# Tuning a minibinder against a Bacillus PqqD family protein

The starting design is a 78-residue minibinder that sets three helices and a short strand against a PqqD family protein from the Bacillus cereus group.

Target: MIEKYQIASHLIMRENDAALFDSSTFQIMKFNPTGFNLLLYLQKKECSFDEYREFANAQGISEEDFSSFFKKCLNQGIILLSKE

Starting design: SPLKEILKESPGAFKEVEKADKKGKGTIRKAQMKALKVLVKRIKKRYSKKEAKKTIKALRKRADKFTVIGLGNLKDDF

Computed backbone of the complex, before any changes:
């Protein structure tokens, strides 16, 4: 079973603002455009780590930058491990 | 607590505000503030004056915080 990742369901994305509304805390999270684009991809489909990393690499994002961003999003509860 | 209970209605209030924005031009901050007005009305109807005042103050304090998260070189992207 390949484990997949998804955006946390309590987050509401606003494409026009490059931002998320966190309904559980009533707070706004704002992203730079490059980081937000990675989140938009994940919102459209759940991805394995390898699928997500490959998408990021295709966007010109270094392995180091991707790893740092992904870890940060996991730590803050923005990206969650899905059940398949 | 009243804050926990009212936060359960937060996604619905936010989505309701988004549906009412027929021209689709409101910012996320404007949507948040409109949703806050919706929730404040509900708090005032649902809780005592003392609890409502406390809950509204807490909700406004949360609304005033935000987080900035960036990938790579933040200088160039904000």
């Amino acid at each position: 079973m390949i484990e997949k990742y998804q955006i946390a369901s309590h987050l509401i994305m606003r494409e026009n603002d490059a931002a998320l509304f966190d309904s559980s805390t009533f707070q706004i999270m704002k992203f730079n455009p490059t980081g937000f684009n990675l989140l938009l991809y994940l919102q459209k489909k759940e991805c394995s780590f390898d699928e997500y990393r490959e998408f990021a690499n295709a966007q010109g994002i270094s392995e180091e930058d991707f790893s740092s961003f992904f870890k940060k999003c996991l730590n803050q509860g923005i990206i969650l491990l899905s059940k398949e | 607590s009243p804050l926990k209970e009212i936060l359960k209605e937060s996604p619905g209030a936010f989505k309701e505000v988004e549906k009412a924005d027929k021209k689709g031009k409101g910012t996320i901050r404007k949507a948040q503030m409109k949703a806050l007005k919706v929730l404040v009305k509900r708090i005032k109807k649902r809780y005592s004056k003392k609890e409502a005042k406390k809950t509204i103050k807490a909700l406004r304090k949360r609304a005033d915080k935000f987080t900035v998260i960036g990938l790579g070189n933040l200088k160039d992207d904000f």

The binder's first helix covers target Ile12, Phe21 and Ser23, its second and third close around target Phe26, and its strand pairs with the target backbone at Ile28 and Lys30. All structures and effects here come from computation, with nothing measured experimentally.

## 1. V68L

With V68L, in the binder's strand, predicted binding is unchanged. Leucine is longer than valine, but both only graze target Lys30. The starting design remains the running best.

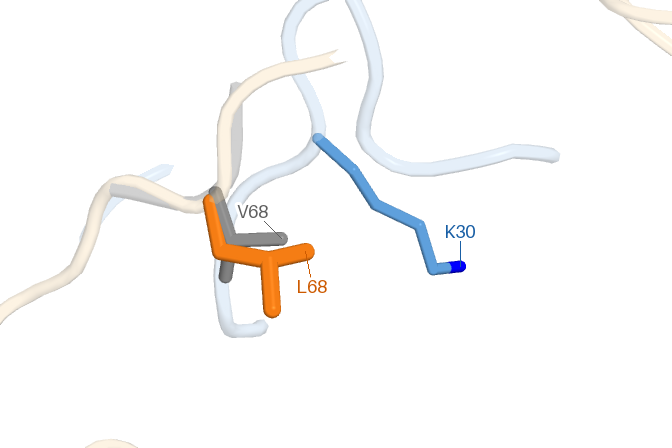
V68L beside target Lys30, with the old side chain gray, the new one orange and the target blue. These views use one predicted model apiece and draw its polar contacts as dashes; the description keeps to bonds found in a majority of the models.

## 2. L74F

The loop mutation L74F makes no real difference to predicted binding and is not kept. The ring, like the leucine, hardly reaches target Asn32, and binder Asp77 stops resting against that residue.

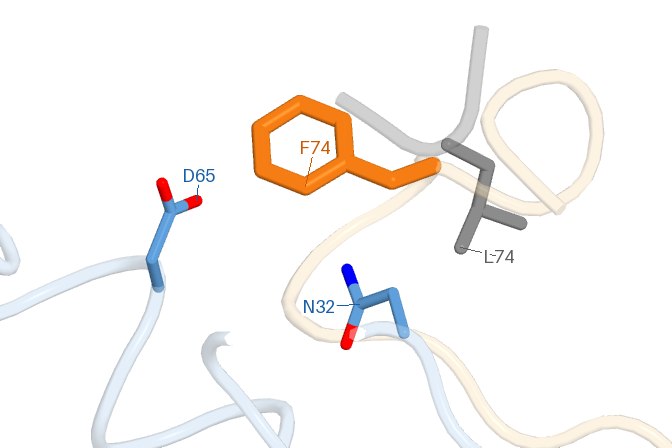
L74F with target Asn32 and Asp65.

## 3. L7Y and S10F

Together, L7Y and S10F in the first helix are predicted to diminish binding sharply. Tyr7 turns a glancing contact into packing along target Ser24, Thr25 and Phe26, and hydrogen-bonds to the Thr25 backbone. Phe10, however, finds no steady partner, whereas Ser10 hydrogen-bonds to the backbone of target Ser23 and touches Phe26. Losing that small polar anchor may outweigh the gain.

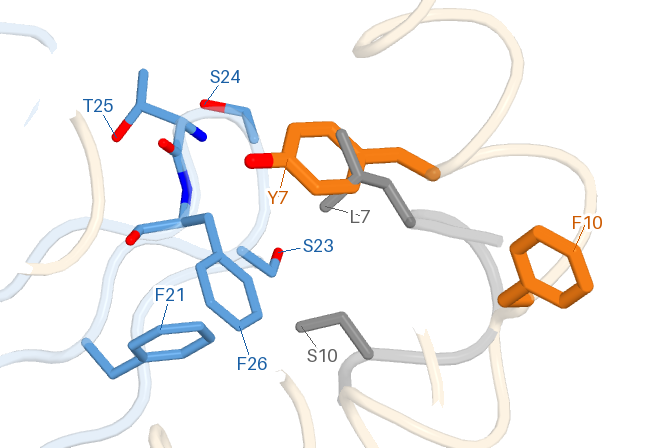
L7Y and S10F near target Phe21 and Ser23 through Phe26.

## 4. L7R and L59A

A variant carrying L7R and L59A is far less likely to bind, by the model. It cannot be placed reliably on the target, so there are no new contacts to interpret. Leu59, in the third helix, normally leans on target Phe26, and shortening it while adding a charge nearby could spoil the ring's hydrophobic surroundings.

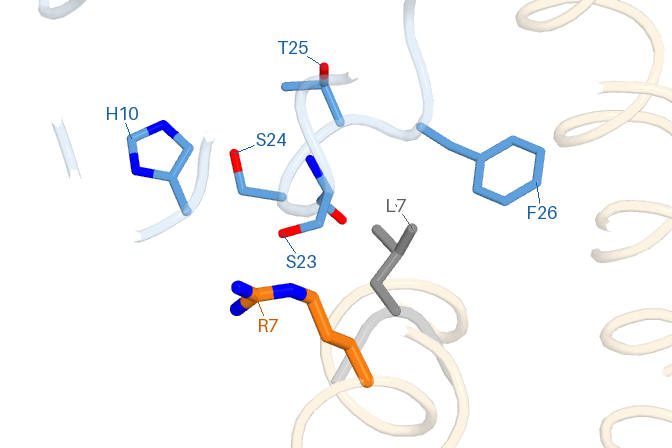
L7R laid onto the earlier design's pose, near target His10 and Ser23 through Phe26.

## 5. K65A

K65A, in the loop before the strand, leaves predicted binding about level and is not adopted. Alanine still touches target Gln27, suggesting that lysine's length and charge add little here.

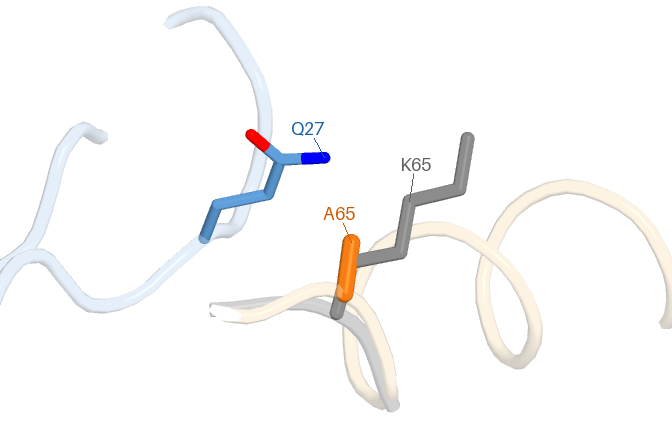
K65A next to target Gln27.

## 6. L74D and F78L

Pairing L74D with F78L in the binder's tail has essentially no effect on predicted binding. Neither new residue holds a steady contact, so Phe78's packing against target Phe31 and Asn32 disappears. Binder Asp77 also lets go of Asn32. The tail apparently contributes little, and the running best stands.

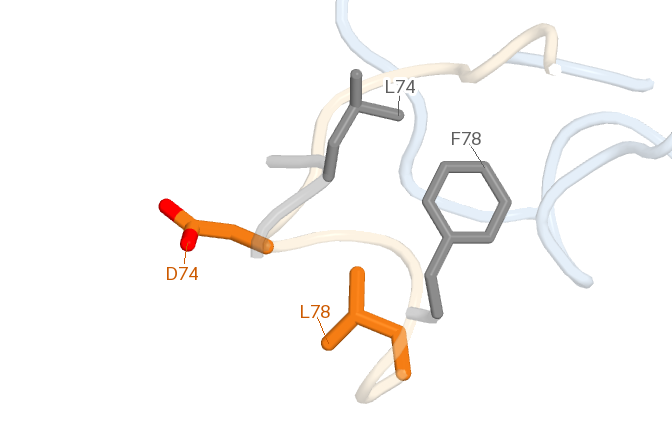
L74D and F78L, with the old binder laid onto the new pose and no target residue close enough to draw.

## 7. F14L and F66Y

Predicted binding is reduced by F14L with F66Y. In the first helix, Leu14 still meets target Ile12 and Phe21, while Tyr66 in the loop reaches target Lys30 as well as Ile28. Elsewhere, some packing against target Ser23, Ile12 and Leu20 is lost. The smaller leucine may seat the helix less well, though either mutation could be responsible.

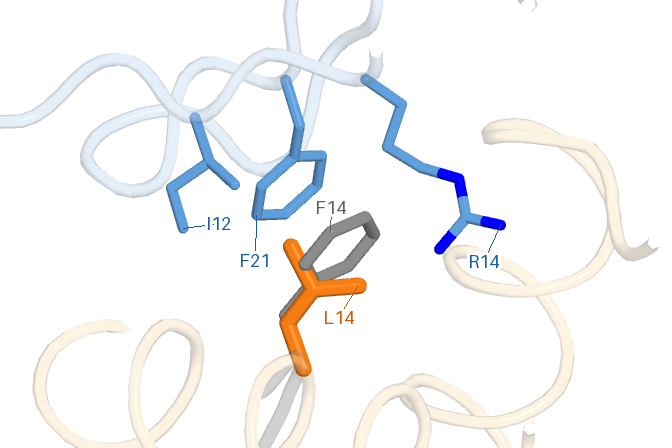
F14L among target Ile12, Arg14 and Phe21.

## 8. I28M and Q32N

With I28M and Q32N in its second helix, the design is predicted to bind much more weakly. Binder Met28 keeps the isoleucine's partners, including target Arg14, Ala19 and Phe21. Asn32 picks up target Phe21 but, being a carbon shorter than glutamine, loses the hydrogen bond to the target Phe26 backbone. That loss is a plausible cause, as is methionine's greater flexibility.

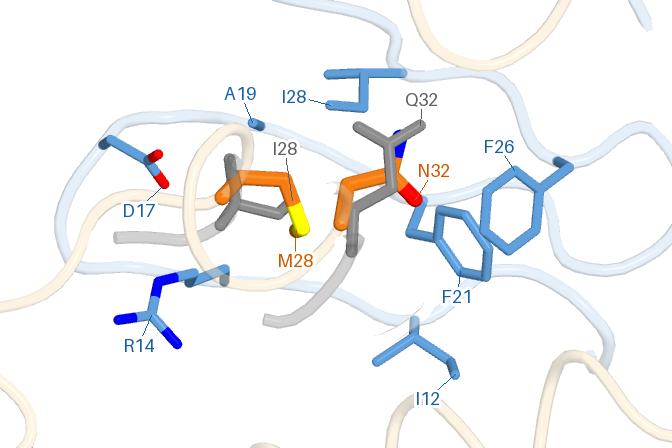
I28M and Q32N with target residues including Arg14, Phe21, Phe26 and Ile28.

## 9. L7E and L36H

L7E plus L36H makes the design less likely to bind, by the model. Glu7 stays at the fringe, near target Ser23 and Ser24, and His36 in the second helix still touches target Phe26. Polar histidine may cover that ring less well than leucine, although binder Asp77 also loses its hydrogen bond to target Asn32.

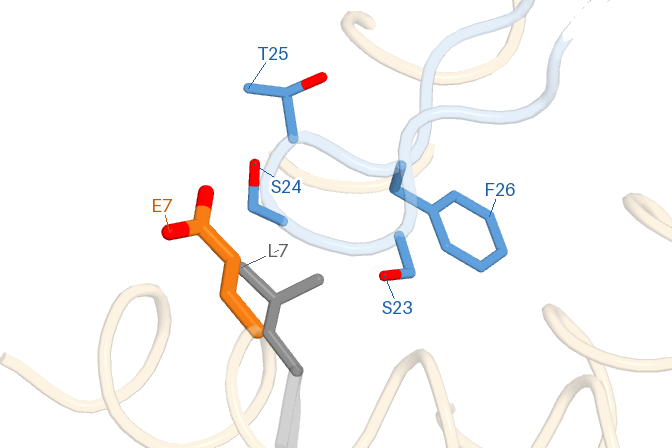
L7E beside target Ser23 through Phe26.

## 10. A31I and I69L

A31I and I69L together are predicted to boost binding. In the second helix, Ile31 lies against target Arg14, which alanine scarcely reaches. In the strand, Leu69 keeps the contacts with target Lys30 and Phe31, adding a backbone hydrogen bond to Asn32 and packing against Gln76. Fuller packing and longer strand pairing could both help. Both mutations enter the running best.

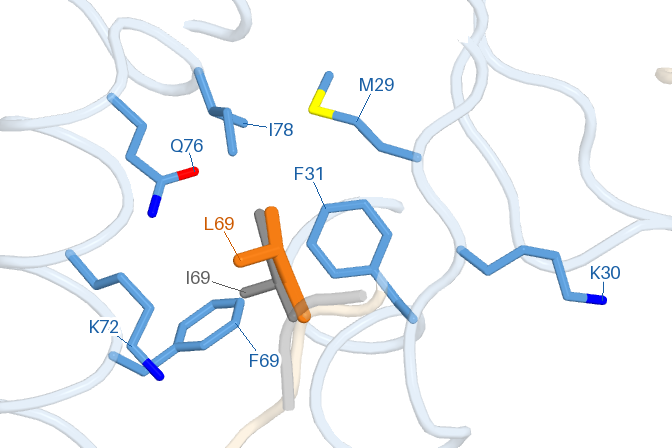
I69L with target residues including Lys30, Phe31 and Gln76.

## 11. I28Y and L69M

Adding I28Y and L69M greatly reduces predicted binding. Binder Tyr28 reaches target Lys30 but gives up Arg14, Leu20 and Phe21, as though the ring cannot fit the isoleucine's hollow. Met69 preserves the strand pairing and gains target Lys72 and Ile78, so the tyrosine is the likelier cause.

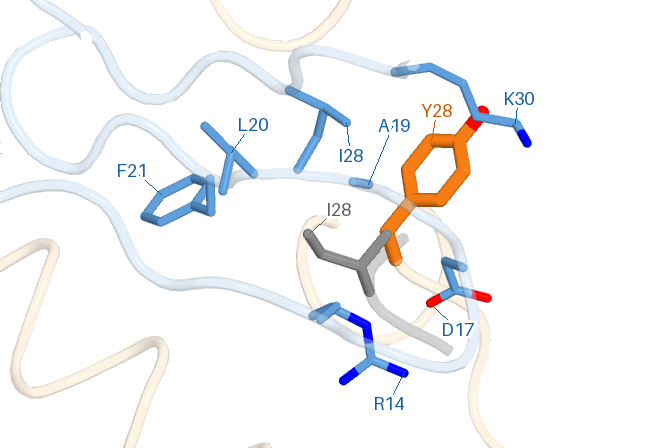
I28Y with target residues including Arg14, Leu20, Phe21 and Lys30.

## 12. T27N and A35L

The variant with T27N and A35L is predicted to bind more weakly. Loop residue 27 only brushes target Arg14 and Asp17 in either form. Leu35, in the second helix, touches target Phe21 as well as Phe26, but binder Lys15 leaves target Ile12 and binder Leu69 leaves target Gln76. Extra bulk at the center may lift the edges.

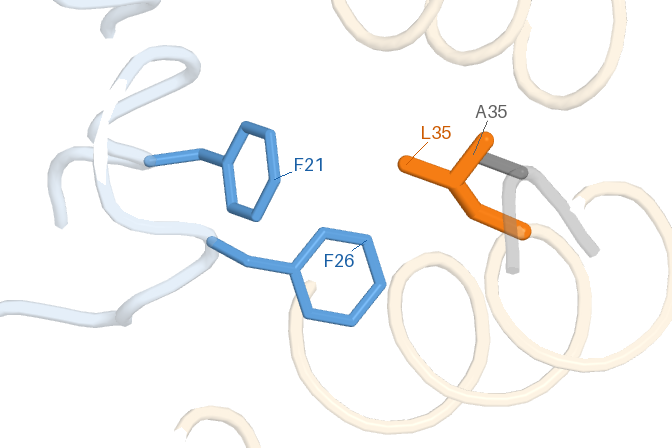
A35L near target Phe21 and Phe26.

## 13. L36S and G72E

Combining L36S with G72E is predicted to diminish binding severely. Ser36 still contacts target Phe26 but offers much less hydrophobic surface, while loop residue 72 swaps a faint contact with target Asp65 for one with Lys72. Binder Ser10 and Pro11 also come away from target Ser23. As with histidine earlier, a polar residue at binder position 36 looks unsuitable, though neither is tested alone.

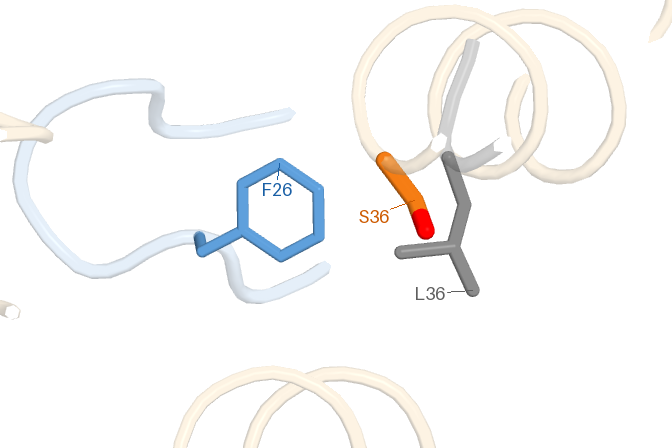
L36S against target Phe26.

## 14. F66M and V68L

Predicted binding is improved by F66M with V68L. In the running best, Phe66 rests only on target Lys30, whereas flexible Met66 spans target Ile28 and Lys30. Leu68 now settles against Lys30 too, although binder Leu69 loses target Gln76. Since V68L alone is neutral in the starting design, the gain may come from methionine or depend on neighboring changes. Both mutations carry forward.

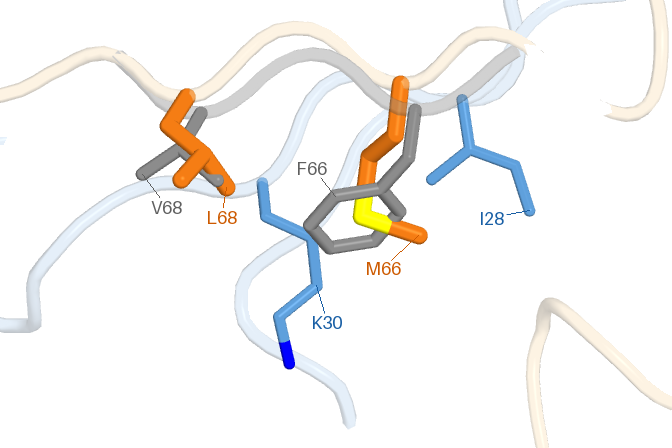
F66M and V68L beside target Ile28 and Lys30.

## 15. P11F

With P11F in the first helix, the design is predicted to bind more tightly. Proline touches only target Ser23, while phenylalanine also covers target His10 and Ile12, and binder Ser10 gains contact with target Phe26. The larger ring probably buries surface that proline leaves open. This variant becomes the running best.

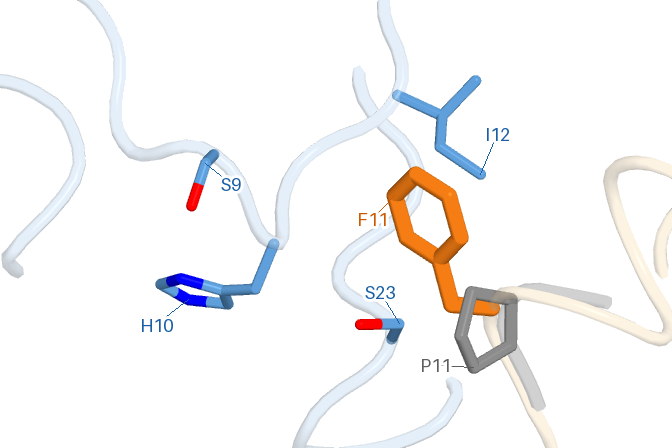
P11F with target Ser9, His10, Ile12 and Ser23.

## 16. I28L

On its own, I28L reduces predicted binding. Binder Leu28 retains the backbone hydrogen bond to target Asp17 and most of the packing, but loses target Phe21. These side chains are isomers, so the site appears sensitive to where the chain branches.

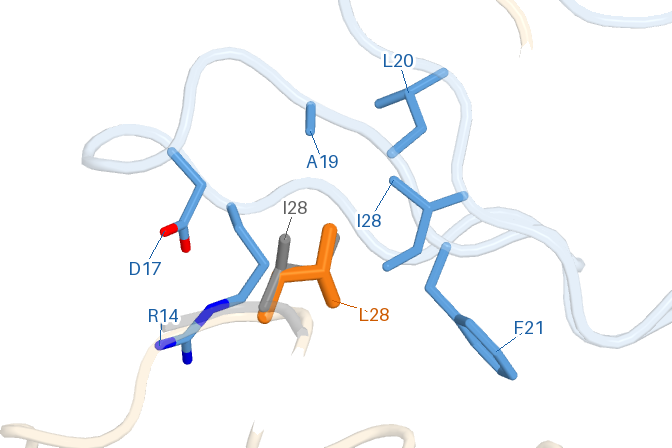
I28L amid target Arg14, Asp17, Ala19, Leu20, Phe21 and Ile28.

## 17. K65D and L71A

The loop mutations K65D and L71A leave predicted binding about the same and are not kept. Asp65 hydrogen-bonds to target Gln27 in place of lysine's packing. Ala71 keeps the backbone bond to target Asn32 but no longer reaches target Leu38, Ile61 or Asp65. Either gain and loss cancel, or neither matters much.

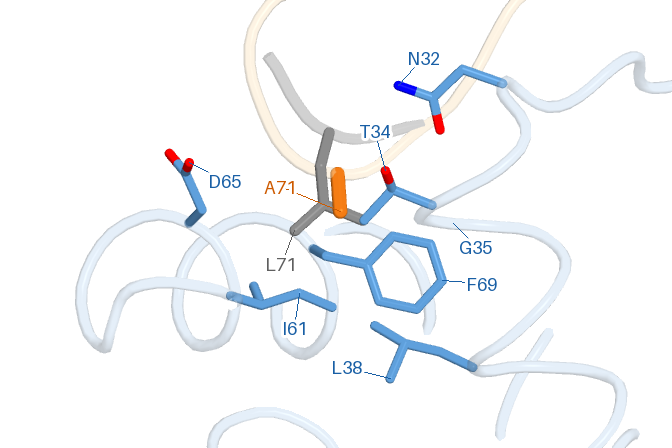
L71A with target residues including Asn32, Leu38, Ile61 and Phe69.

## The best design and what the target wants

The best design carries P11F, A31I, F66M, V68L and I69L. Its interface is modelled with confidence, and it is predicted to bind far more tightly than the start.

Final design: SPLKEILKESFGAFKEVEKADKKGKGTIRKIQMKALKVLVKRIKKRYSKKEAKKTIKALRKRADKMTLLGLGNLKDDF

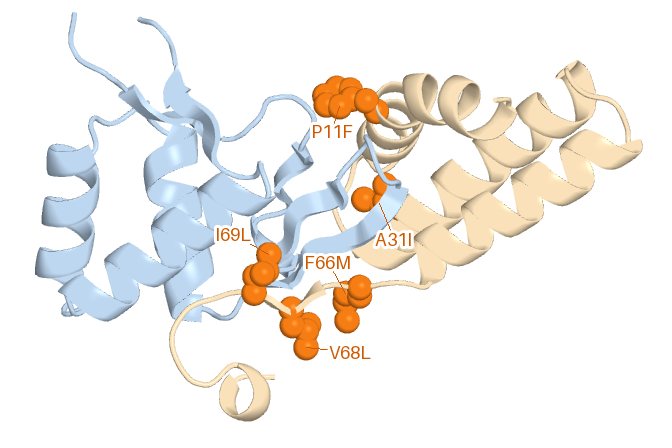
The final complex, with the target pale blue, the binder pale orange and the mutated side chains as orange spheres.

The predictions favor isoleucine at binder position 28, against target Arg14, Ala19 and Phe21. They also favor keeping binder Ala35, Leu36 and Leu59 around target Phe26, with binder Ser10 and Gln32 hydrogen-bonding to the nearby target backbone, although that evidence comes from paired mutations.

Around this core, the model prefers added hydrophobic coverage: binder Phe11 over target His10 and Ile12, binder Met66 with Leu68 over target Ile28 and Lys30, and binder Ile31 together with Leu69, whose backbone extends the strand pairing. Binder positions 65, 74 and 78 appear tolerant.

The changes to avoid, by these predictions, are reshaping binder Ile28 and, less certainly, adding bulk at binder positions 10 or 35, shortening 14, 32 or 59, or making 36 polar.